Client: The target is a flavin reductase-like domain-containing protein from Pseudomonadota: MSVCADQFREGMRRLAASVTILTTRLADGTRIGMTATAVCSVSGEPPTLLCCINRTNATHRAFTETGFYAVNVLAMGEQDIASRFAARMEPEERFGRGAWTQLETGAPILESAAAAFDCRIVQTMEAGSHSIFLGEILSIAVRGGHVMPLLYAHGDYGGFSGPRTALDAIFWTPDWQVYDQ

The starting design is a 71-residue minibinder: GKYFESALEALHFMETEDPDEFFKEYPEAAHDVLDLLVKGLDDPKISEEIKAEIRKDKDYLMANYPEYIIN

Modelled complex:
């Protein structure tokens, strides 16, 4: 008996994820990017993360050609950037919002991101409809101050606004409650 | 195909229909809705009041139907 599509969807909605923009830069200077939540840390030595991209997405081909990418962890309030990189727009039109720079590889780095990881691809693996791109992290930018990441969970965008008092901590609840008794 | 022609049509769809059943039958329509809502936010002729509704529905679409749109 296999898991049906509805069960998979409902289950995955419970898996909280940071919302990111994956980026690379083609040899002709064209910037490529997409919105993704399928990002995970792998190792601290060497520093490594992974991302998963549908093999039919143009960004998949771009990563294969360039051999590098950045992971830009969006900050709380950056939902419009997330939507823009998910919409079907010309590559350079997508980058018309936000301030973009570079670190080591040339992959676009979002200056406002909560954190950005600039990576060299060290291994690629196929997994069903997607490929897993293992990236060795060459540089990291972390925004100072109280910049909270944009989170996606339970069919909602959100973020942590850590408790400023004990009362704030007591009243935090998820989108739904399964019996408070 | 093309299921909607304007940001206002996409907004009306999100406000009045049940997207679950529609997107199951026409999965590519989710991208059409998203594309029009995002382009509406760039359109200087659309009032800020309407853009606030567009933003609300765009965020709902992204959060509730990511399987048609991202990754």
């Amino acid at each position: 008996m296999s898991v049906c599509a509805d069960q998979f969807r409902e289950g995955m909605r419970r898996l909280a994820a940071s919302v990111t923009i994956l980026t690379t830069r083609l040899a002709d200077g064209t910037r490529i990017g997409m919105t993704a939540t399928a990002v995970c840390s792998v190792s601290g030595e060497p520093p490594t993360l992974l991302c998963c991209i549908n093999r039919t997405n143009a960004t998949h081909r771009a990563f294969t050609e360039t051999g590098f990418y950045a992971v830009n962890v969006l900050a709380m309030g950056e939902q419009d950037i997330a939507s823009r990189f998910a919409a079907r727009m010309e590559p350079e039109e997508r980058f018309g919002r936000g301030a973009w720079t570079q670190l080591e590889t040339g992959a676009p780095i979002l200056e406002s991101a909560a954190a950005a990881f600039d990576c060299r691809i060290v291994q690629t693996m196929e997994a069903g409809s997607h490929s897993i791109f293992l990236g060795e992290i060459l540089s990291i930018a972390v925004r100072g101050g109280h910049v909270m990441p944009l989170l996606y969970a339970h069919g909602d965008y959100g973020g942590f606004s850590g408790p400023r008092t004990a009362l704030d901590a007591i009243f935090w609840t998820p989108d739904w409650q399964v019996y408070d008794q | 195909g093309k299921y909607f022609e304007s940001a206002l049509e996409a907004l009306h769809f999100m406000e009045t229909e049940d997207p679950d059943e529609f997107f199951k039958e026409y999965p590519e329509a989710a991208h059409d809705v998203l594309d029009l809502l995002v382009k509406g936010l760039d359109d200087p002729k659309i009032s800020e009041e309407i853009k606030a509704e567009i933003r609300k529905d765009k965020d709902y679409l992204m959060a509730n139907y990511p399987e048609y749109i991202i990754n």

Where do they meet?

Consultant: Binder helices 3 and 4 lie against the target's D80–R88 stretch, while the end of helix 4 and the tail reach target R9, R13, T35 and Y152–Y157. All structures and effects here are computed, not measured. Each step makes substitutions in the binder and is compared with the best design so far, the reference.

Client: What does V38Y+D59Y do?

Consultant: It is predicted to impair binding severely, leaving no reliable pose. V38 sits against target S83, R84 and A87, where tyrosine may be too bulky. Replacing D59 removes a like charge near target D80, but its separate effect is unknown.

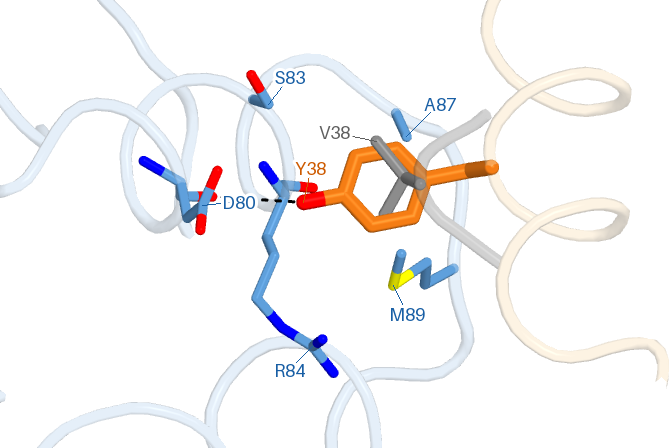
V38Y beside target S83, R84 and A87, with the old side chain gray, the new one orange and target residues blue. Only one of the repeated predictions is pictured each time, with dashes for its possible hydrogen bonds; the text follows the consensus of the predictions, so the two can differ.

Client: And K39Y+A63H?

Consultant: Predicted binding is essentially unchanged, so the reference stays. Y39 gains contact with target M89 and a hydrogen bond to E93, while H63 loses alanine's backbone hydrogen bond to target Y152. Gain and loss may cancel.

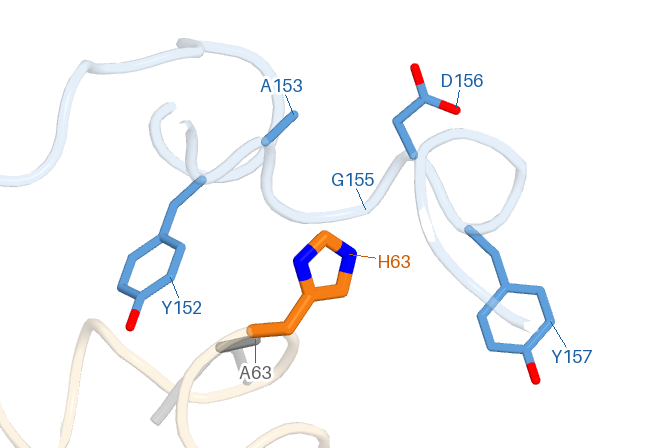
A63H near target Y152, G155 and D156.

Client: What about D32N+L41V?

Consultant: It underperforms badly in silico, with no dependable placement. Neutral asparagine cannot keep D32's salt bridge to target R88, a plausible cost. L41 only grazes the target, though shortening it could disturb helix 3.

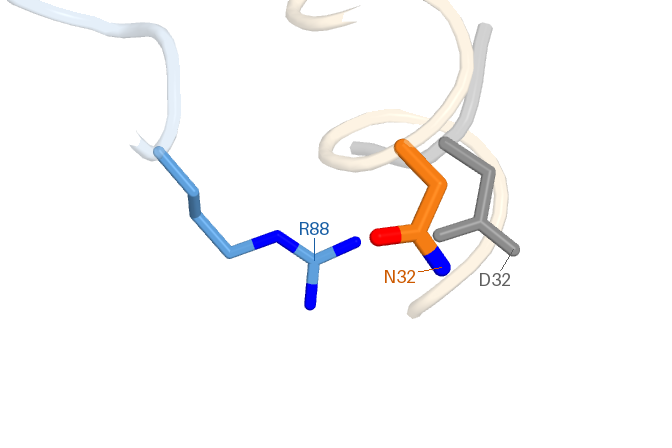
D32N and target R88, with the variant overlaid on the reference pose.

Client: R55L+A63Y+N71D?

Consultant: This step is predicted to impair binding. Leucine gives up R55's salt bridge to target D80, and Y63, like histidine, loses the bond to target Y152. Position 71 stays peripheral. Since the histidine variant held level, the lost salt bridge is a reasonable suspect.

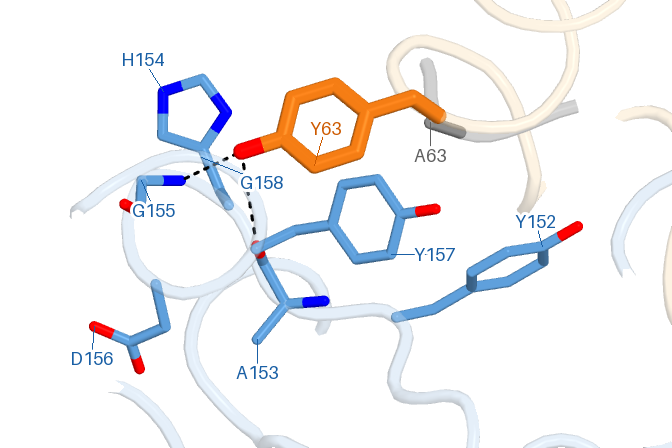
A63Y alongside target Y152–G158.

Client: How does L34H+L41I+N71Y fare?

Consultant: It underperforms heavily in silico, and the complex becomes uncertain. L34 covers target A86 and A87, small nonpolar residues that probably suit leucine better than polar histidine. The other two positions have only marginal contacts beforehand, but cannot be cleared of blame.

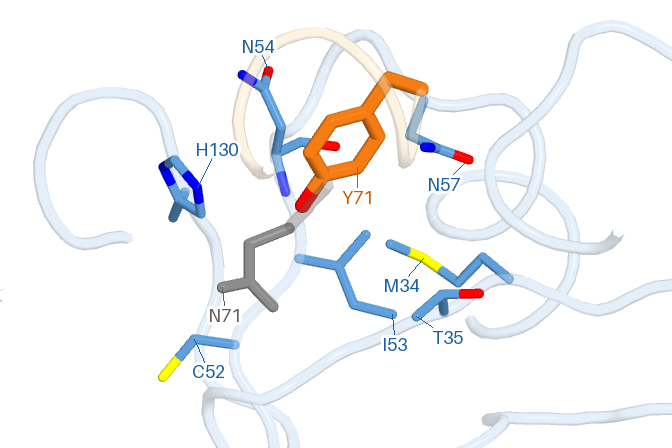
N71Y near target M34, N54 and H130, overlaid on the reference pose.

Client: And H31Q+I69L+I70K?

Consultant: Predicted binding is sharply impaired, with no trustworthy pose. H31 rests against target R88, I69 against A86 and I70 against T35. Losing the ring or putting a charge into a hydrophobic contact could each be costly.

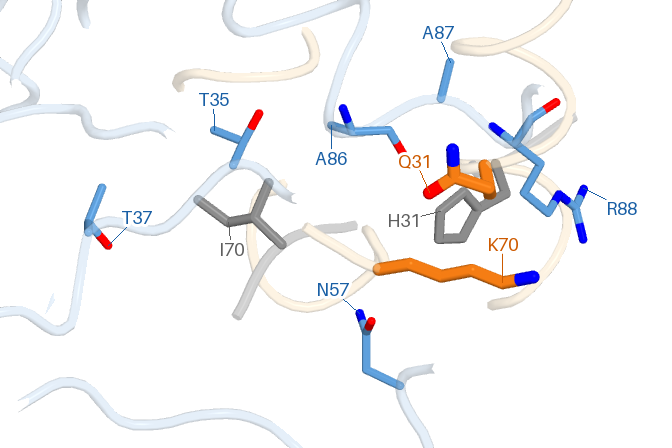
H31Q and I70K with target R88 and T35, overlaid on the reference pose.

Client: What about D20Y+D35G+A63R?

Consultant: It outperforms the reference in silico and replaces it. R63 keeps the backbone bond to target Y152, lies against Y157 and W176, and forms salt bridges with D156 and D175. Y20 hydrogen-bonds to target D6 and touches R9.

G35 surrenders a salt bridge to target R88, yet binder H31 gains hydrogen bonds to the backbone of A86 and R88, perhaps because glycine lets the helix approach closer. No substitution can be credited alone.

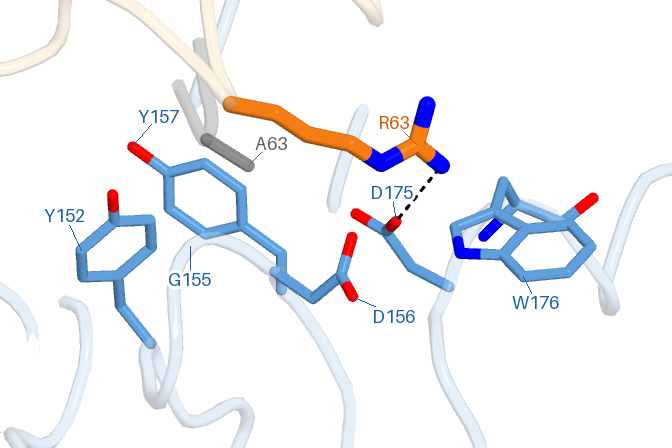
A63R among target Y152, D156, Y157, D175 and W176.

Client: I70L+N71M?

Consultant: The pair is predicted to impair binding. In the new reference, N71 hydrogen-bonds to target T35, T37, A38, N54 and H130, largely through their backbone. Methionine abandons that network and touches target F8 instead. L70 adds contacts with target Y152 and Y157, apparently too little compensation.

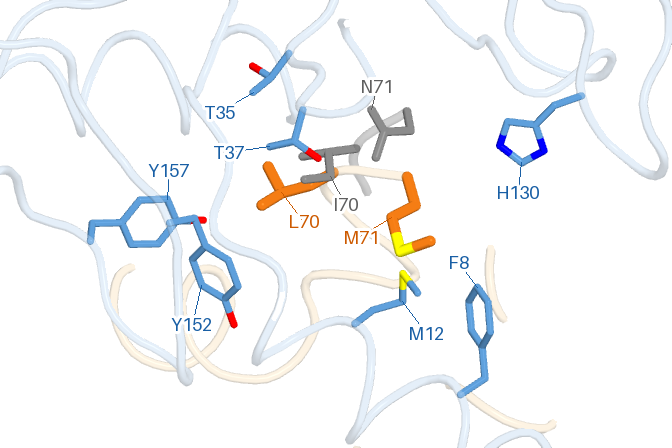
I70L and N71M near target F8, T35, T37, H130 and Y157.

Client: What does D32G+R63G+I70V do?

Consultant: It underperforms drastically in silico, without a credible pose. The glycines remove side chains that pair with target R88, D156 and D175, and may loosen both helices. Valine also offers less surface to target T35 and T37.

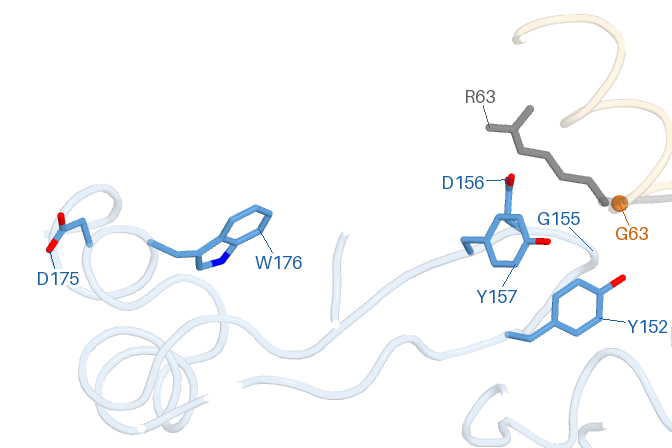
R63G beside target D156, Y157, D175 and W176.

Client: And K58L+R63A+I69L?

Consultant: Binding is predicted to be greatly impaired, and the placement is again unreliable. Leucine cannot supply K58's salt bridge to target D80 or its hydrogen bond to S83. Alanine strips away R63's charge pairs, although the starting design docks with alanine there. I69L reshapes a contact with target A86.

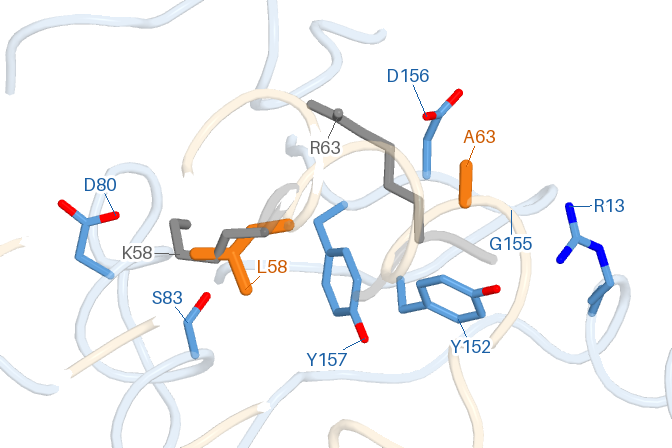
K58L and R63A with target D80, S83 and D156, overlaid on the reference pose.

Client: How about E28A+G35L+D42S?

Consultant: In silico it underperforms by a wide margin, with no convincing arrangement. Serine lacks the charge with which D42 bridges target R84 and R97, and leucine at 35 may crowd target A87 and R88. E28 bonds to R88 through its backbone, which alanine could in principle retain.

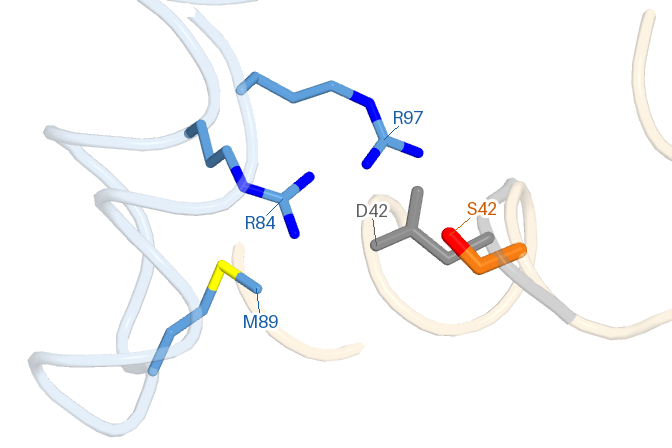
D42S near target R84, M89 and R97, overlaid on the reference pose.

Client: E28K+V38L?

Consultant: This is predicted to impair binding. K28 loses the bond to target R88, and its positive charge may be unwelcome there. L38 loses contact with target A87, while binder K58 lets go of S83. As with tyrosine, a larger residue at 38 may fit poorly.

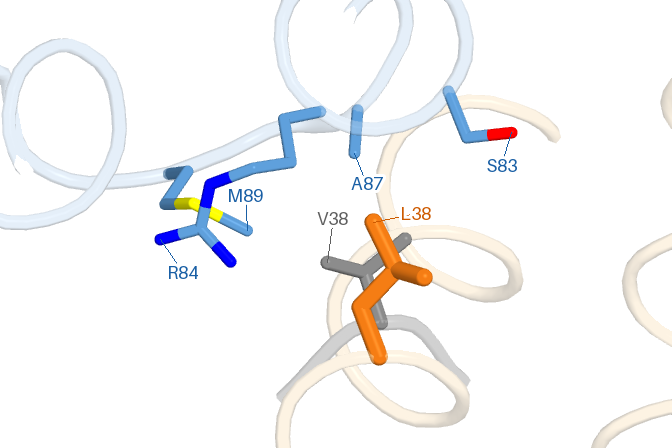
V38L against target S83, R84, A87 and M89.

Client: What about E5K+E28D?

Consultant: It is predicted to improve binding and becomes the reference. The contacts do not explain why: position 5 has no lasting contact before or after, and D28 only brushes target R88. The backbone bond from position 28 therefore looks dispensable.

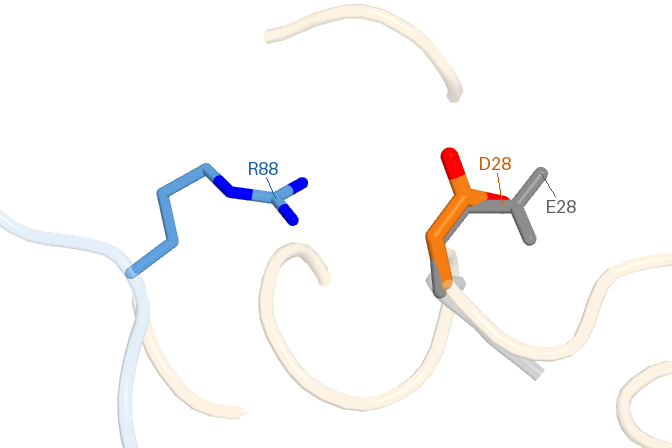
E28D near target R88.

Client: And L8E+E25K+D32E?

Consultant: It performs about level in silico and is not carried forward. Positions 8 and 25 stay off the interface, and E32 keeps the salt bridge to target R88. Charge may matter more than length here, consistent with the asparagine and glycine variants.

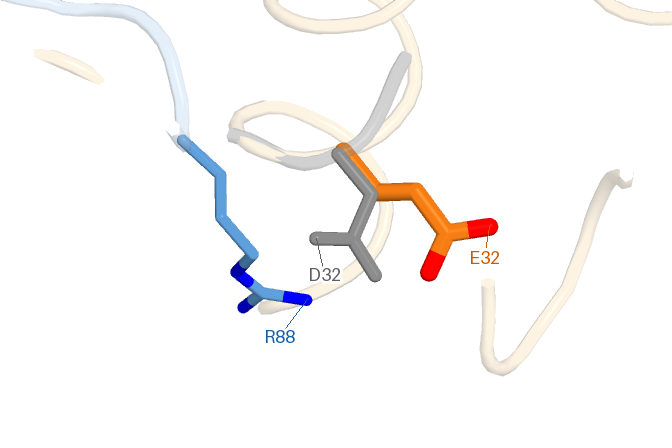
D32E beside target R88.

Client: How does Y20F+K58L fare?

Consultant: A large impairment of binding is predicted. Phenylalanine lacks the hydroxyl for Y20's hydrogen bond to target D6, and L58 loses the polar links to target D80 and S83. New salt bridges from binder K39 and R63 do not rescue it. Both K58L variants fare badly, though neither isolates it.

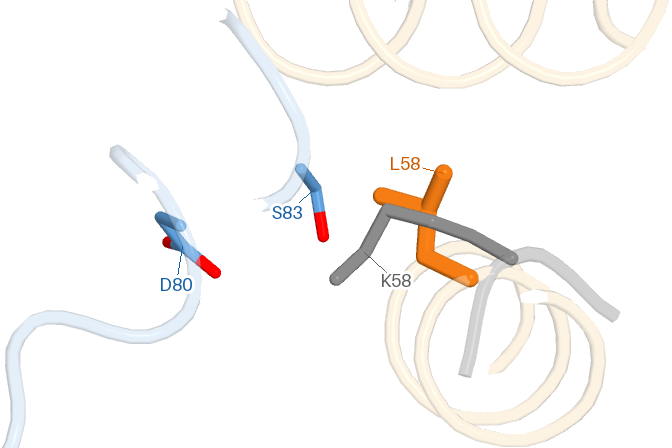
K58L beside target D80 and S83.

Client: And L34F+Y65P+I69V?

Consultant: It underperforms markedly in silico. F34 keeps target A86 and A87 and adds S83, but binder H31 loses its bonds to the target backbone, and Y20 its bond to D6. The larger ring may push helix 3 away. P65 and V69 lose faint contacts, and proline could also distort the tail.

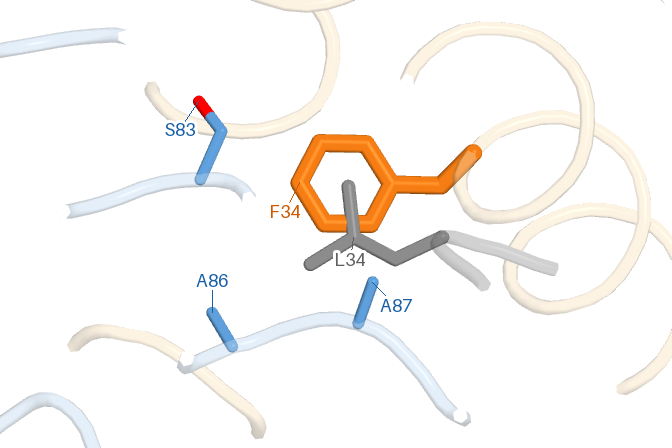
L34F against target S83, A86 and A87.

Client: Which design is best overall?

Consultant: The one carrying E5K+D20Y+E28D+D35G+A63R, which far outperforms the start in silico and has a confidently predicted interface: GKYFKSALEALHFMETEDPYEFFKEYPDAAHDVLGLLVKGLDDPKISEEIKAEIRKDKDYLMRNYPEYIIN

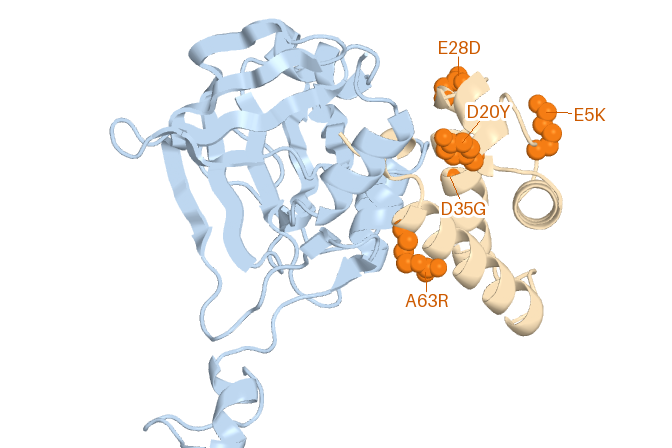
The final complex, with the target pale blue, the binder pale orange and side chains that differ from the start as orange spheres.

Client: What does this target want from a binder?

Consultant: The predictions favor charge matching: acids at binder 32 and 42 for target R88, R84 and R97, and bases at 55 and 58 for target D80. Between them, modest hydrophobic residues, L34, V38 and M62, cover the target's A82–M89 surface. H31 bonds to the target backbone, possibly helped by glycine at 35.

They also favor Y20 for target D6, I70 against T35, and N71 for its hydrogen-bond network. Arginine suits 63, beside target D156 and Y157, although its salt bridges do not persist in the final model.

They disfavor extra bulk at 34 and 38, neutralizing the acids at 32 and 42, and hydrophobic replacements at 55, 58 and 71. Every step combines substitutions, so each preference remains an inference.